# Tuning a nanobody against dihydroneopterin aldolase

The target is 7,8-dihydroneopterin aldolase from a Chthoniobacterales bacterium: MSHPAEIGDAIHIQDLELAGRVGVPDEERAKPQRLTLSITIWPSGGFRQLDDELGKTVNYAEVCREVKHFVSGRTDRLIETLAEEIAAELLRRFPIAQVRLELRKFVLPDAKHVAVRITRPPAKK

The starting nanobody, numbered sequentially along its chain: QVQLQESGGGLVQAGGSLRLSCAVSGITFSDYFFYWYRQAPGKQRELVAIILTDGFTIYADSAKGRFTISRDNTKNTVYLQMDNLKPEDTAVYYCNAEDGPRDYWGQGTQVTVSS

This is the structural model for those sequences.
Amino acid sequence: MSHPAEIGDAIHIQDLELAGRVGVPDEERAKPQRLTLSITIWPSGGFRQLDDELGKTVNYAEVCREVKHFVSGRTDRLIETLAEEIAAELLRRFPIAQVRLELRKFVLPDAKHVAVRITRPPAKK
Amino acid sequence: QVQLQESGGGLVQAGGSLRLSCAVSGITFSDYFFYWYRQAPGKQRELVAIILTDGFTIYADSAKGRFTISRDNTKNTVYLQMDNLKPEDTAVYYCNAEDGPRDYWGQGTQVTVSS
């Protein structure tokens, strides 16, 4: 099922490179692997009335640092679980109304990647 | 052909320093993540440090504050500066590079820290 179009002011981070221990087999989790993550953030306050002040918006450099550190400390089996946990962490740490993630893993021999896409909180019915 | 060649290991007294180097050829160096791992006798290989393509670094708890990973894209070389060495740092140290579906390993360099 496609998501409704997200409307409003957003910050987009494209293909953030991560190192993470993720996978169902134990040997896959033994070594951090390269992942990529695209993040779209709808800040709680939007872009109007910022007065050119960093403290009034979501600091995307801090978002990137937090995600890199968060992922480096995890050993999830499923990239679905990792994506859920990243979204939850971002919503908890930053003034974000909604976040959309696309997390990519490059382990399949006959595909360029597998990806999971989530939006949190989900759109209302 | 991809080659990773570690150097700079050796015998050092506790409290001393060593700088490991990993010379890399056969890849587009600036596009790769680089890792240092170590393996002590009878133990599993463990992560020491990671450096991402943008220079962001991640350290194992055992290495924080004492070890520094760096990269020099003009020399295609990764470094591990190890300060305040302890006998428990004794291990074979391995350089590793990853490009998604493949990873490449060096042969390792021995570091021995005497008390």

The site on the target spans strands (Glu17, Leu18, Ala19, Gln33, Arg34), loops (Arg21, Lys31, Pro32, Phe106) and a helical stretch (Arg65, Lys68, His69, Ser72). All structures and binding effects here come from computation, not experiment.

Each mutant is built on and compared with the current lead, the best design so far. At first that is the starting nanobody, which has no reliable modelled position on the target.

## F33I+L52I+G100Q

These replacements fall in CDR1, CDR2 and CDR3 respectively, with no trustworthy contacts to start from. Together they are predicted to weaken binding. The mutant has no settled position either, so the cause is unclear.

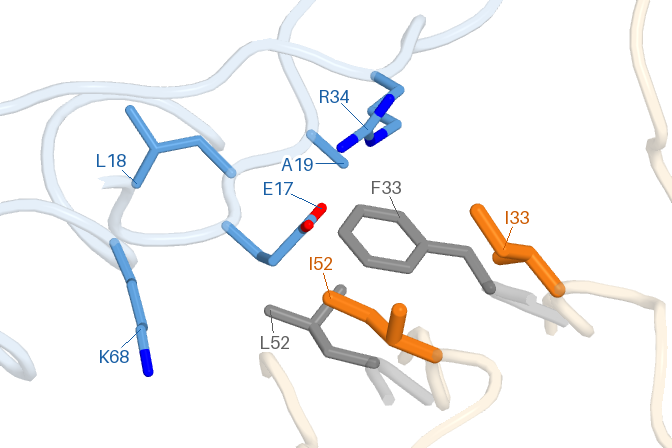
F33I and L52I with target Glu17, Leu18, Ala19, Arg34 and Lys68; old side chains are gray, new ones orange and target residues blue. Only one of the repeated predictions is pictured each time, with dashes for its possible hydrogen bonds; the text counts only contacts that most of the models share.

## E98V

The binder's Glu98, in CDR3, has no established contacts yet. Valine is expected to help, and this mutant becomes the current lead. The nanobody now takes a defined position, although Val98 only grazes the target's Lys31, too little to explain the gain.

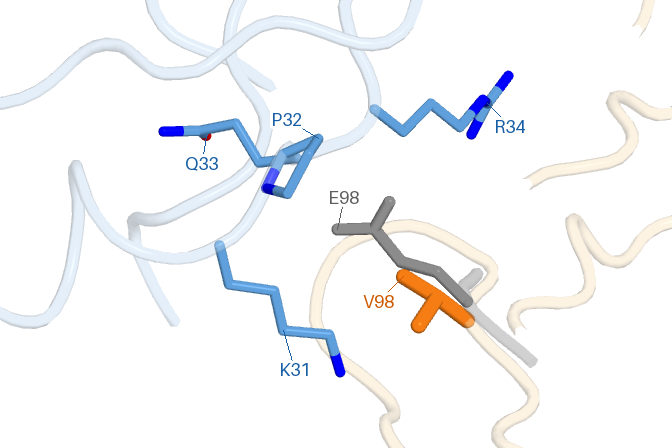
E98V with target Lys31, Pro32, Gln33 and Arg34.

## D103W

Asp103 in CDR3 forms a salt bridge with the target's Lys31. With tryptophan, the nanobody is predicted to bind much more weakly, and its placement becomes uncertain. Trading a charge partner for a bulky neutral ring is the likely cause.

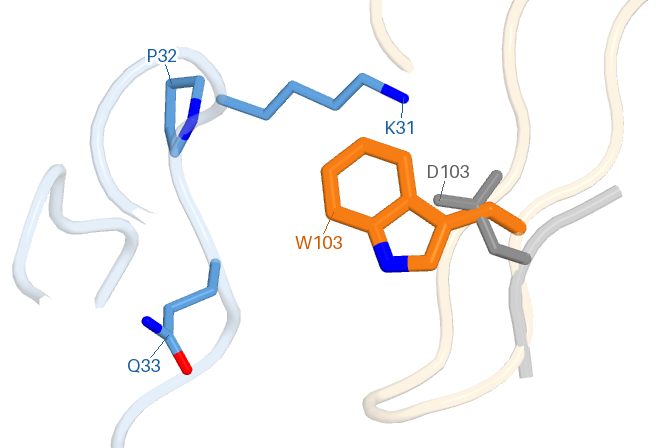
D103W with target Lys31, Pro32 and Gln33.

## T53I+D54N+I58V

In CDR2, Thr53 brushes the target's Glu17, Asp54 pairs with its Lys68, and Ile58 rests against its Ser72. The trio is expected to hurt badly, leaving no dependable complex. Asparagine cannot keep the salt bridge, but the lost hydroxyl at 53 or shorter side chain at 58 could also matter.

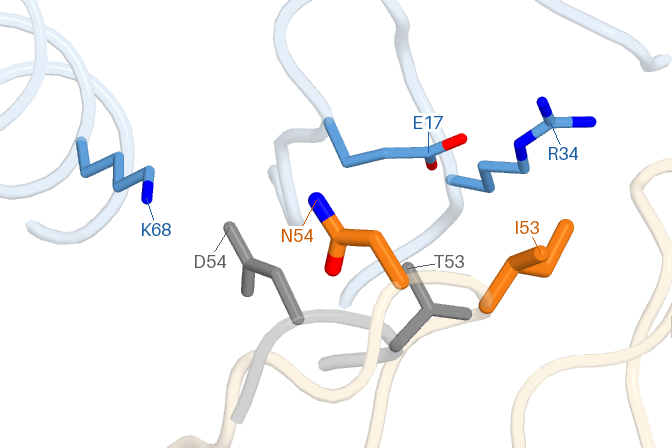
D54N and T53I with target Glu17, Arg34 and Lys68.

## F34M+V98Q+D99H

Phe34 in CDR1 has no lasting target contact, Val98 skims the target's Lys31, and Asp99 hydrogen-bonds through its backbone to the target's Arg34. Changing all three is predicted to weaken binding sharply. The model no longer places the nanobody reliably, and no single replacement can be blamed.

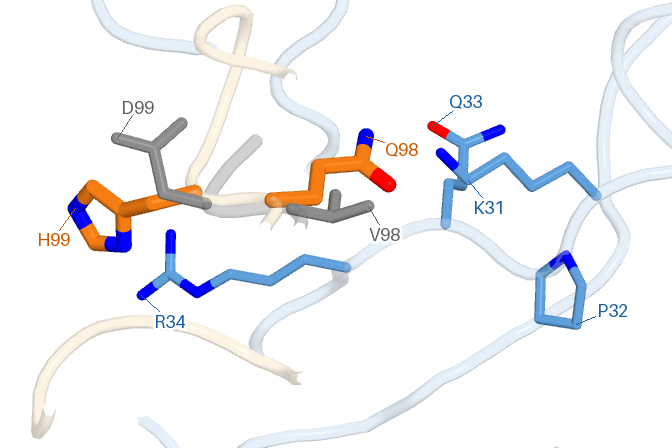
V98Q and D99H with target Lys31, Pro32, Gln33 and Arg34.

## T28Y+T53S+V98G

Thr28 in CDR1 makes no consistent contact, while Thr53 and Val98 lightly touch the target's Glu17 and Lys31, respectively. Predicted binding is essentially unchanged, so the current lead stays. Ser53 still brushes Glu17, and neither Tyr28 nor Gly98 engages the target, suggesting that valine's own contact contributes little.

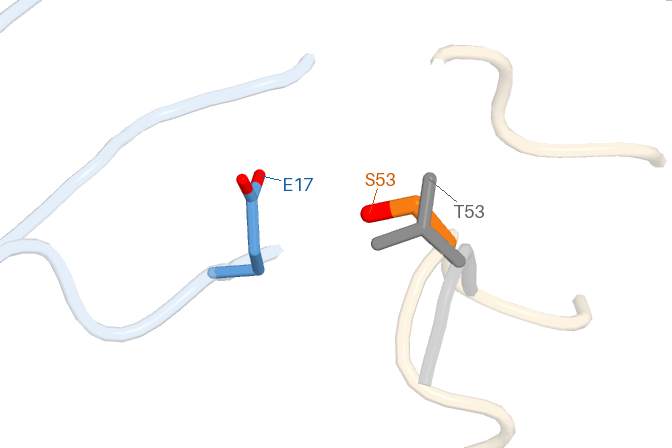
T53S with target Glu17.

## F33I

The ring of Phe33 in CDR1 lies across the target's Glu17, Leu18, Ala19 and Arg34. Isoleucine alone is expected to hurt greatly, and the binding position dissolves. In this background, the nanobody seems to depend on the ring's broad coverage.

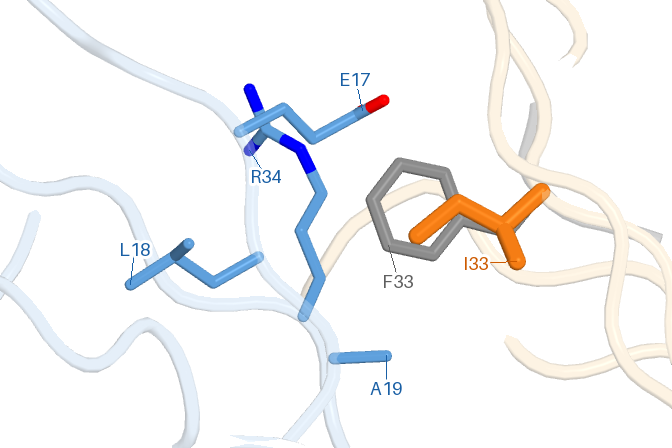
F33I with target Glu17, Leu18, Ala19 and Arg34.

## F56P

Phe56 in CDR2 leans on the target's Lys68. The proline mutant is predicted to bind far more weakly, with no clear placement. Proline removes a flat surface suited to lysine's hydrocarbon stem, and may also distort the loop.

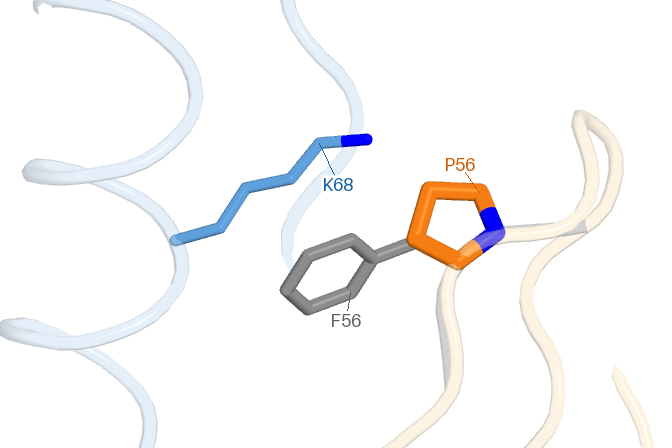
F56P, laid onto the earlier design's pose, with target Lys68.

## F33I+D54E+V98E

Phe33 covers the target's strands, Asp54 pairs with its Lys68, and Val98 grazes its Lys31. This combination is predicted to strengthen binding and becomes the current lead, restoring the original Glu98.

Ile33 keeps contact with target Glu17 and Arg34, while Glu54 only brushes Glu17. Glu98 lies against target Gln33 and Arg34 and hydrogen-bonds to the latter's backbone. Elsewhere, the binder's Thr53 gains backbone and side-chain hydrogen bonds to Glu17 and its Ile50 meets target Ala19, though Asp99 loses its bond to Arg34.

These new contacts may compensate for the missing ring. No one replacement earns the credit, but the effect of F33I evidently depends on its company.

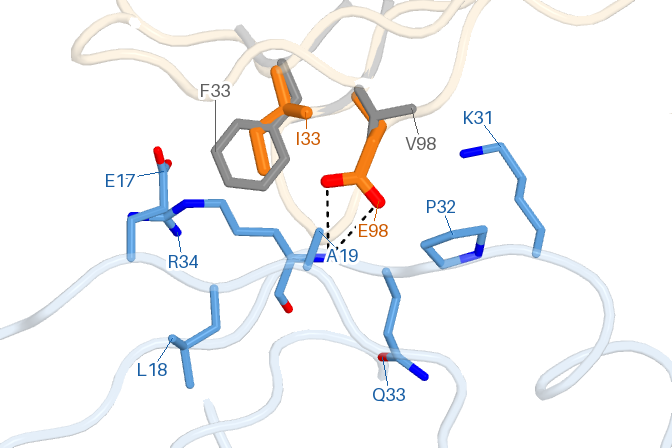
F33I and V98E with target Glu17, Leu18, Ala19, Lys31, Pro32, Gln33 and Arg34.

## D99N

Asp99 in CDR3 now makes only glancing contact with the target's Arg34. Its neutral counterpart, asparagine, is expected to help and is carried forward. Asn99 touches Arg34 just as lightly, and the binder's Ile50 loses contact with target Pro32, so the contacts do not explain the improvement.

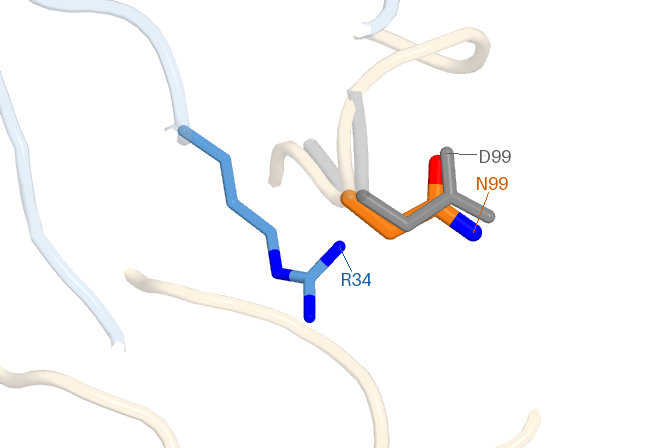
D99N with target Arg34.

## Y35D+L52D+I58W

Tyr35 in CDR1 sits against the target's Pro32, Leu52 against its Glu17 and Lys68, and Ile58 against its Ser72. This mutant is predicted to bind much more weakly and has no credible placement. Plausibly, the aspartates strip away nonpolar surface, Asp52 repels Glu17, or tryptophan crowds the helix.

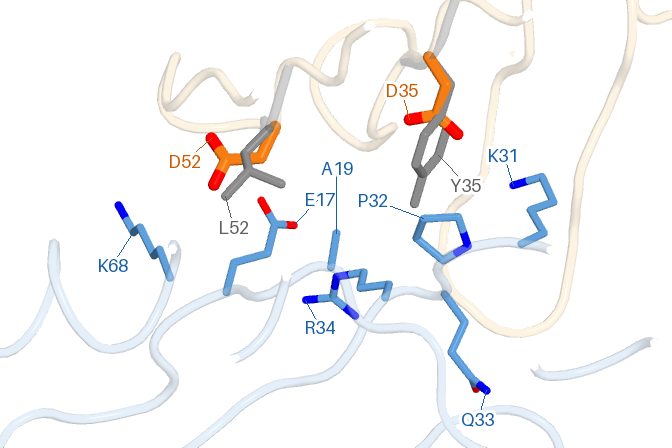
Y35D and L52D, laid onto the earlier design's pose, with target residues including Glu17, Pro32 and Lys68.

## G100R

Gly100 in CDR3 just reaches the target's Arg34 and Phe106. Arginine is expected to hurt severely, and the modelled complex becomes unreliable. A long positive side chain may crowd this spot and repel Arg34, or the loop may need glycine's flexibility.

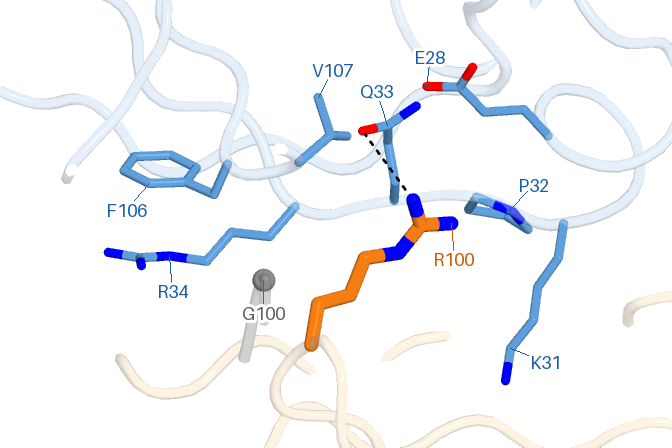
G100R with target residues including Arg34 and Phe106.

## F56W+E98W+G100F

Phe56 now spans the target's Arg65, Lys68 and His69. Glu98 holds its Gln33 and Arg34, and Gly100 skims its Arg34 and Phe106. The three larger residues are predicted to weaken binding drastically, leaving the position unresolved. Crowding and the loss of Glu98's hydrogen bond are both possible reasons.

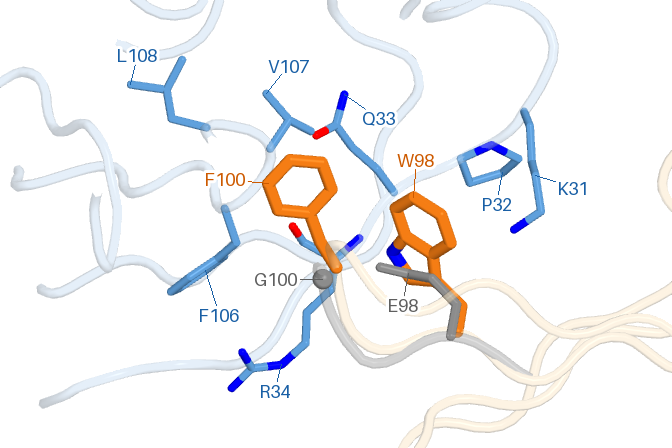
E98W and G100F, laid onto the earlier design's pose, with target residues including Gln33, Arg34 and Phe106.

## F56I

Here only Phe56 changes, where it meets the target's Arg65, Lys68 and His69. The nanobody is predicted to bind far more weakly with isoleucine and cannot be placed with confidence. Hydrophobicity alone seems insufficient: a flat ring probably covers these side chains better than a branched chain does.

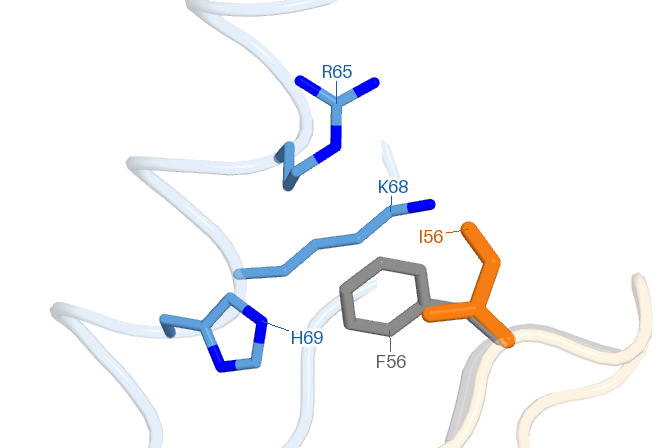
F56I, laid onto the earlier design's pose, with target Arg65, Lys68 and His69.

## E54D+E98D+N99D

Glu54 sits near the like-charged Glu17 of the target, Glu98 bonds to the backbone of its Arg34, and Asn99 brushes that arginine. Making all three aspartate is expected to hurt greatly, and no firm binding position remains. Asp98 may be too short for the hydrogen bond, and the mutant also undoes the favorable D99N.

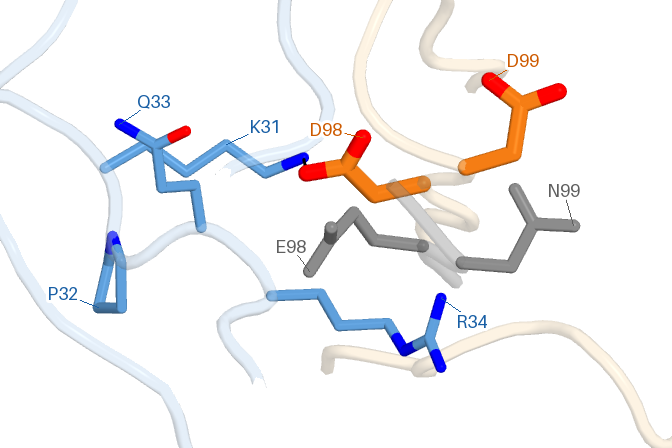
E98D and N99D with target Lys31, Pro32, Gln33 and Arg34.

## F34M

Phe34 in CDR1 still has no lasting contact with the target. Methionine is predicted to strengthen binding, making this the current lead. Met34 stays off the interface too, but the binder's Ile50 regains target Pro32. The effect is probably indirect, perhaps through packing within the nanobody.

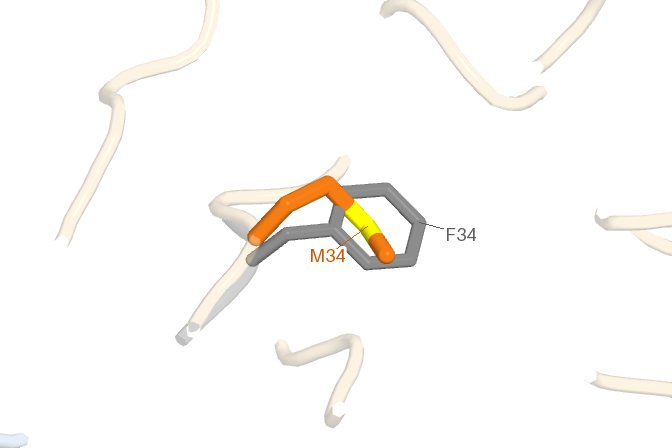
F34M, with no target residue close enough to be drawn.

## F56Y

Tyrosine adds a hydroxyl to Phe56, which lies along the target's Arg65, Lys68 and His69. It is expected to hurt. Tyr56 retains only Lys68, and the binder's Leu52 loses that lysine, although its Tyr35 gains a hydrogen bond to the backbone of target Pro32. The hydroxyl may nudge the ring out of its seat.

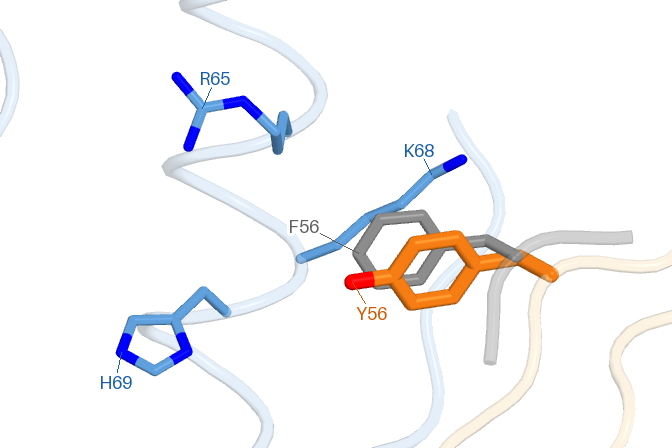
F56Y with target Arg65, Lys68 and His69.

## N99Y

Asn99 makes light contact with the target's Arg34. Tyrosine is predicted to weaken binding greatly, leaving no reliable complex. The ring may be too large for a position where small, neutral asparagine fares best.

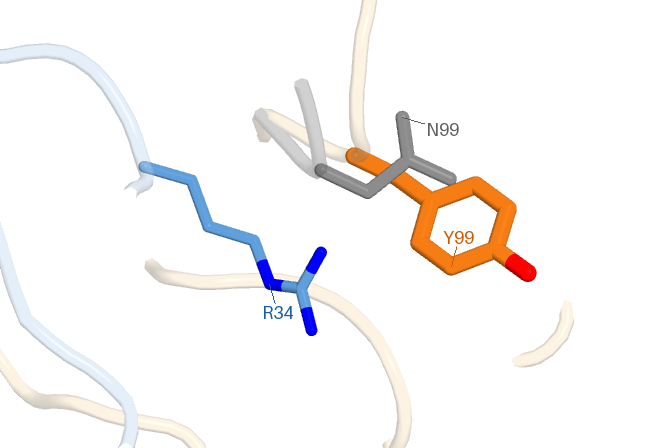
N99Y, laid onto the earlier design's pose, with target Arg34.

## The resulting nanobody

The best design carries F33I+F34M+D54E+D99N: QVQLQESGGGLVQAGGSLRLSCAVSGITFSDYIMYWYRQAPGKQRELVAIILTEGFTIYADSAKGRFTISRDNTKNTVYLQMDNLKPEDTAVYYCNAENGPRDYWGQGTQVTVSS

It is predicted to bind far more tightly than the starting nanobody, with a moderately confident modelled interface.

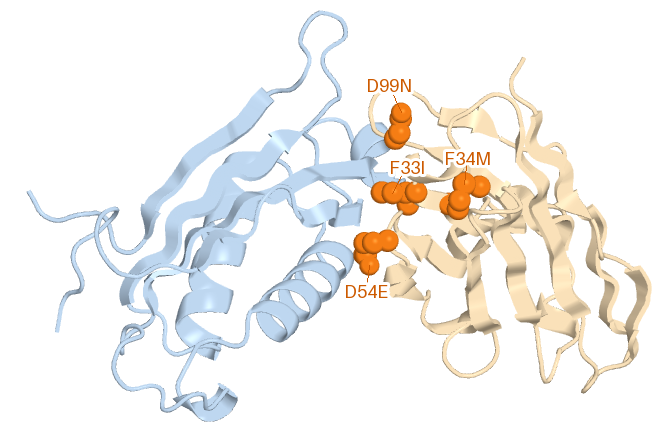
The final complex, with the target pale blue, the binder pale orange and side chains that differ from the start as orange spheres.

## What this target wants

On the target's helix, the predictions favor a plain aromatic ring at binder position 56, across Arg65, Lys68 and His69. Phenylalanine outperforms proline, isoleucine and tyrosine. Around it, the binder's Leu52 and Ile58 supply nonpolar contact, and its Glu54 ends up in a salt bridge with Lys68.

Along the strands, the favored arrangement has binder Thr53 hydrogen-bonding to target Glu17, and binder Glu98 reaching the backbone of target Arg34. Ile33 lies against both target residues, but is favored only as introduced with Glu54 and Glu98. In the target's loop, Pro32 meets binder Tyr35 and Ile50, while Lys31 contacts binder Tyr37 and Trp105 and hydrogen-bonds to Asn96. Most of these roles were never tested singly.

The predictions also favor methionine at binder position 34, behind the interface, and small residues in CDR3: Asn99, Gly100 and Asp103. They argue against bulky side chains at those three CDR3 positions, and against assuming that a replacement behaves alike in every background.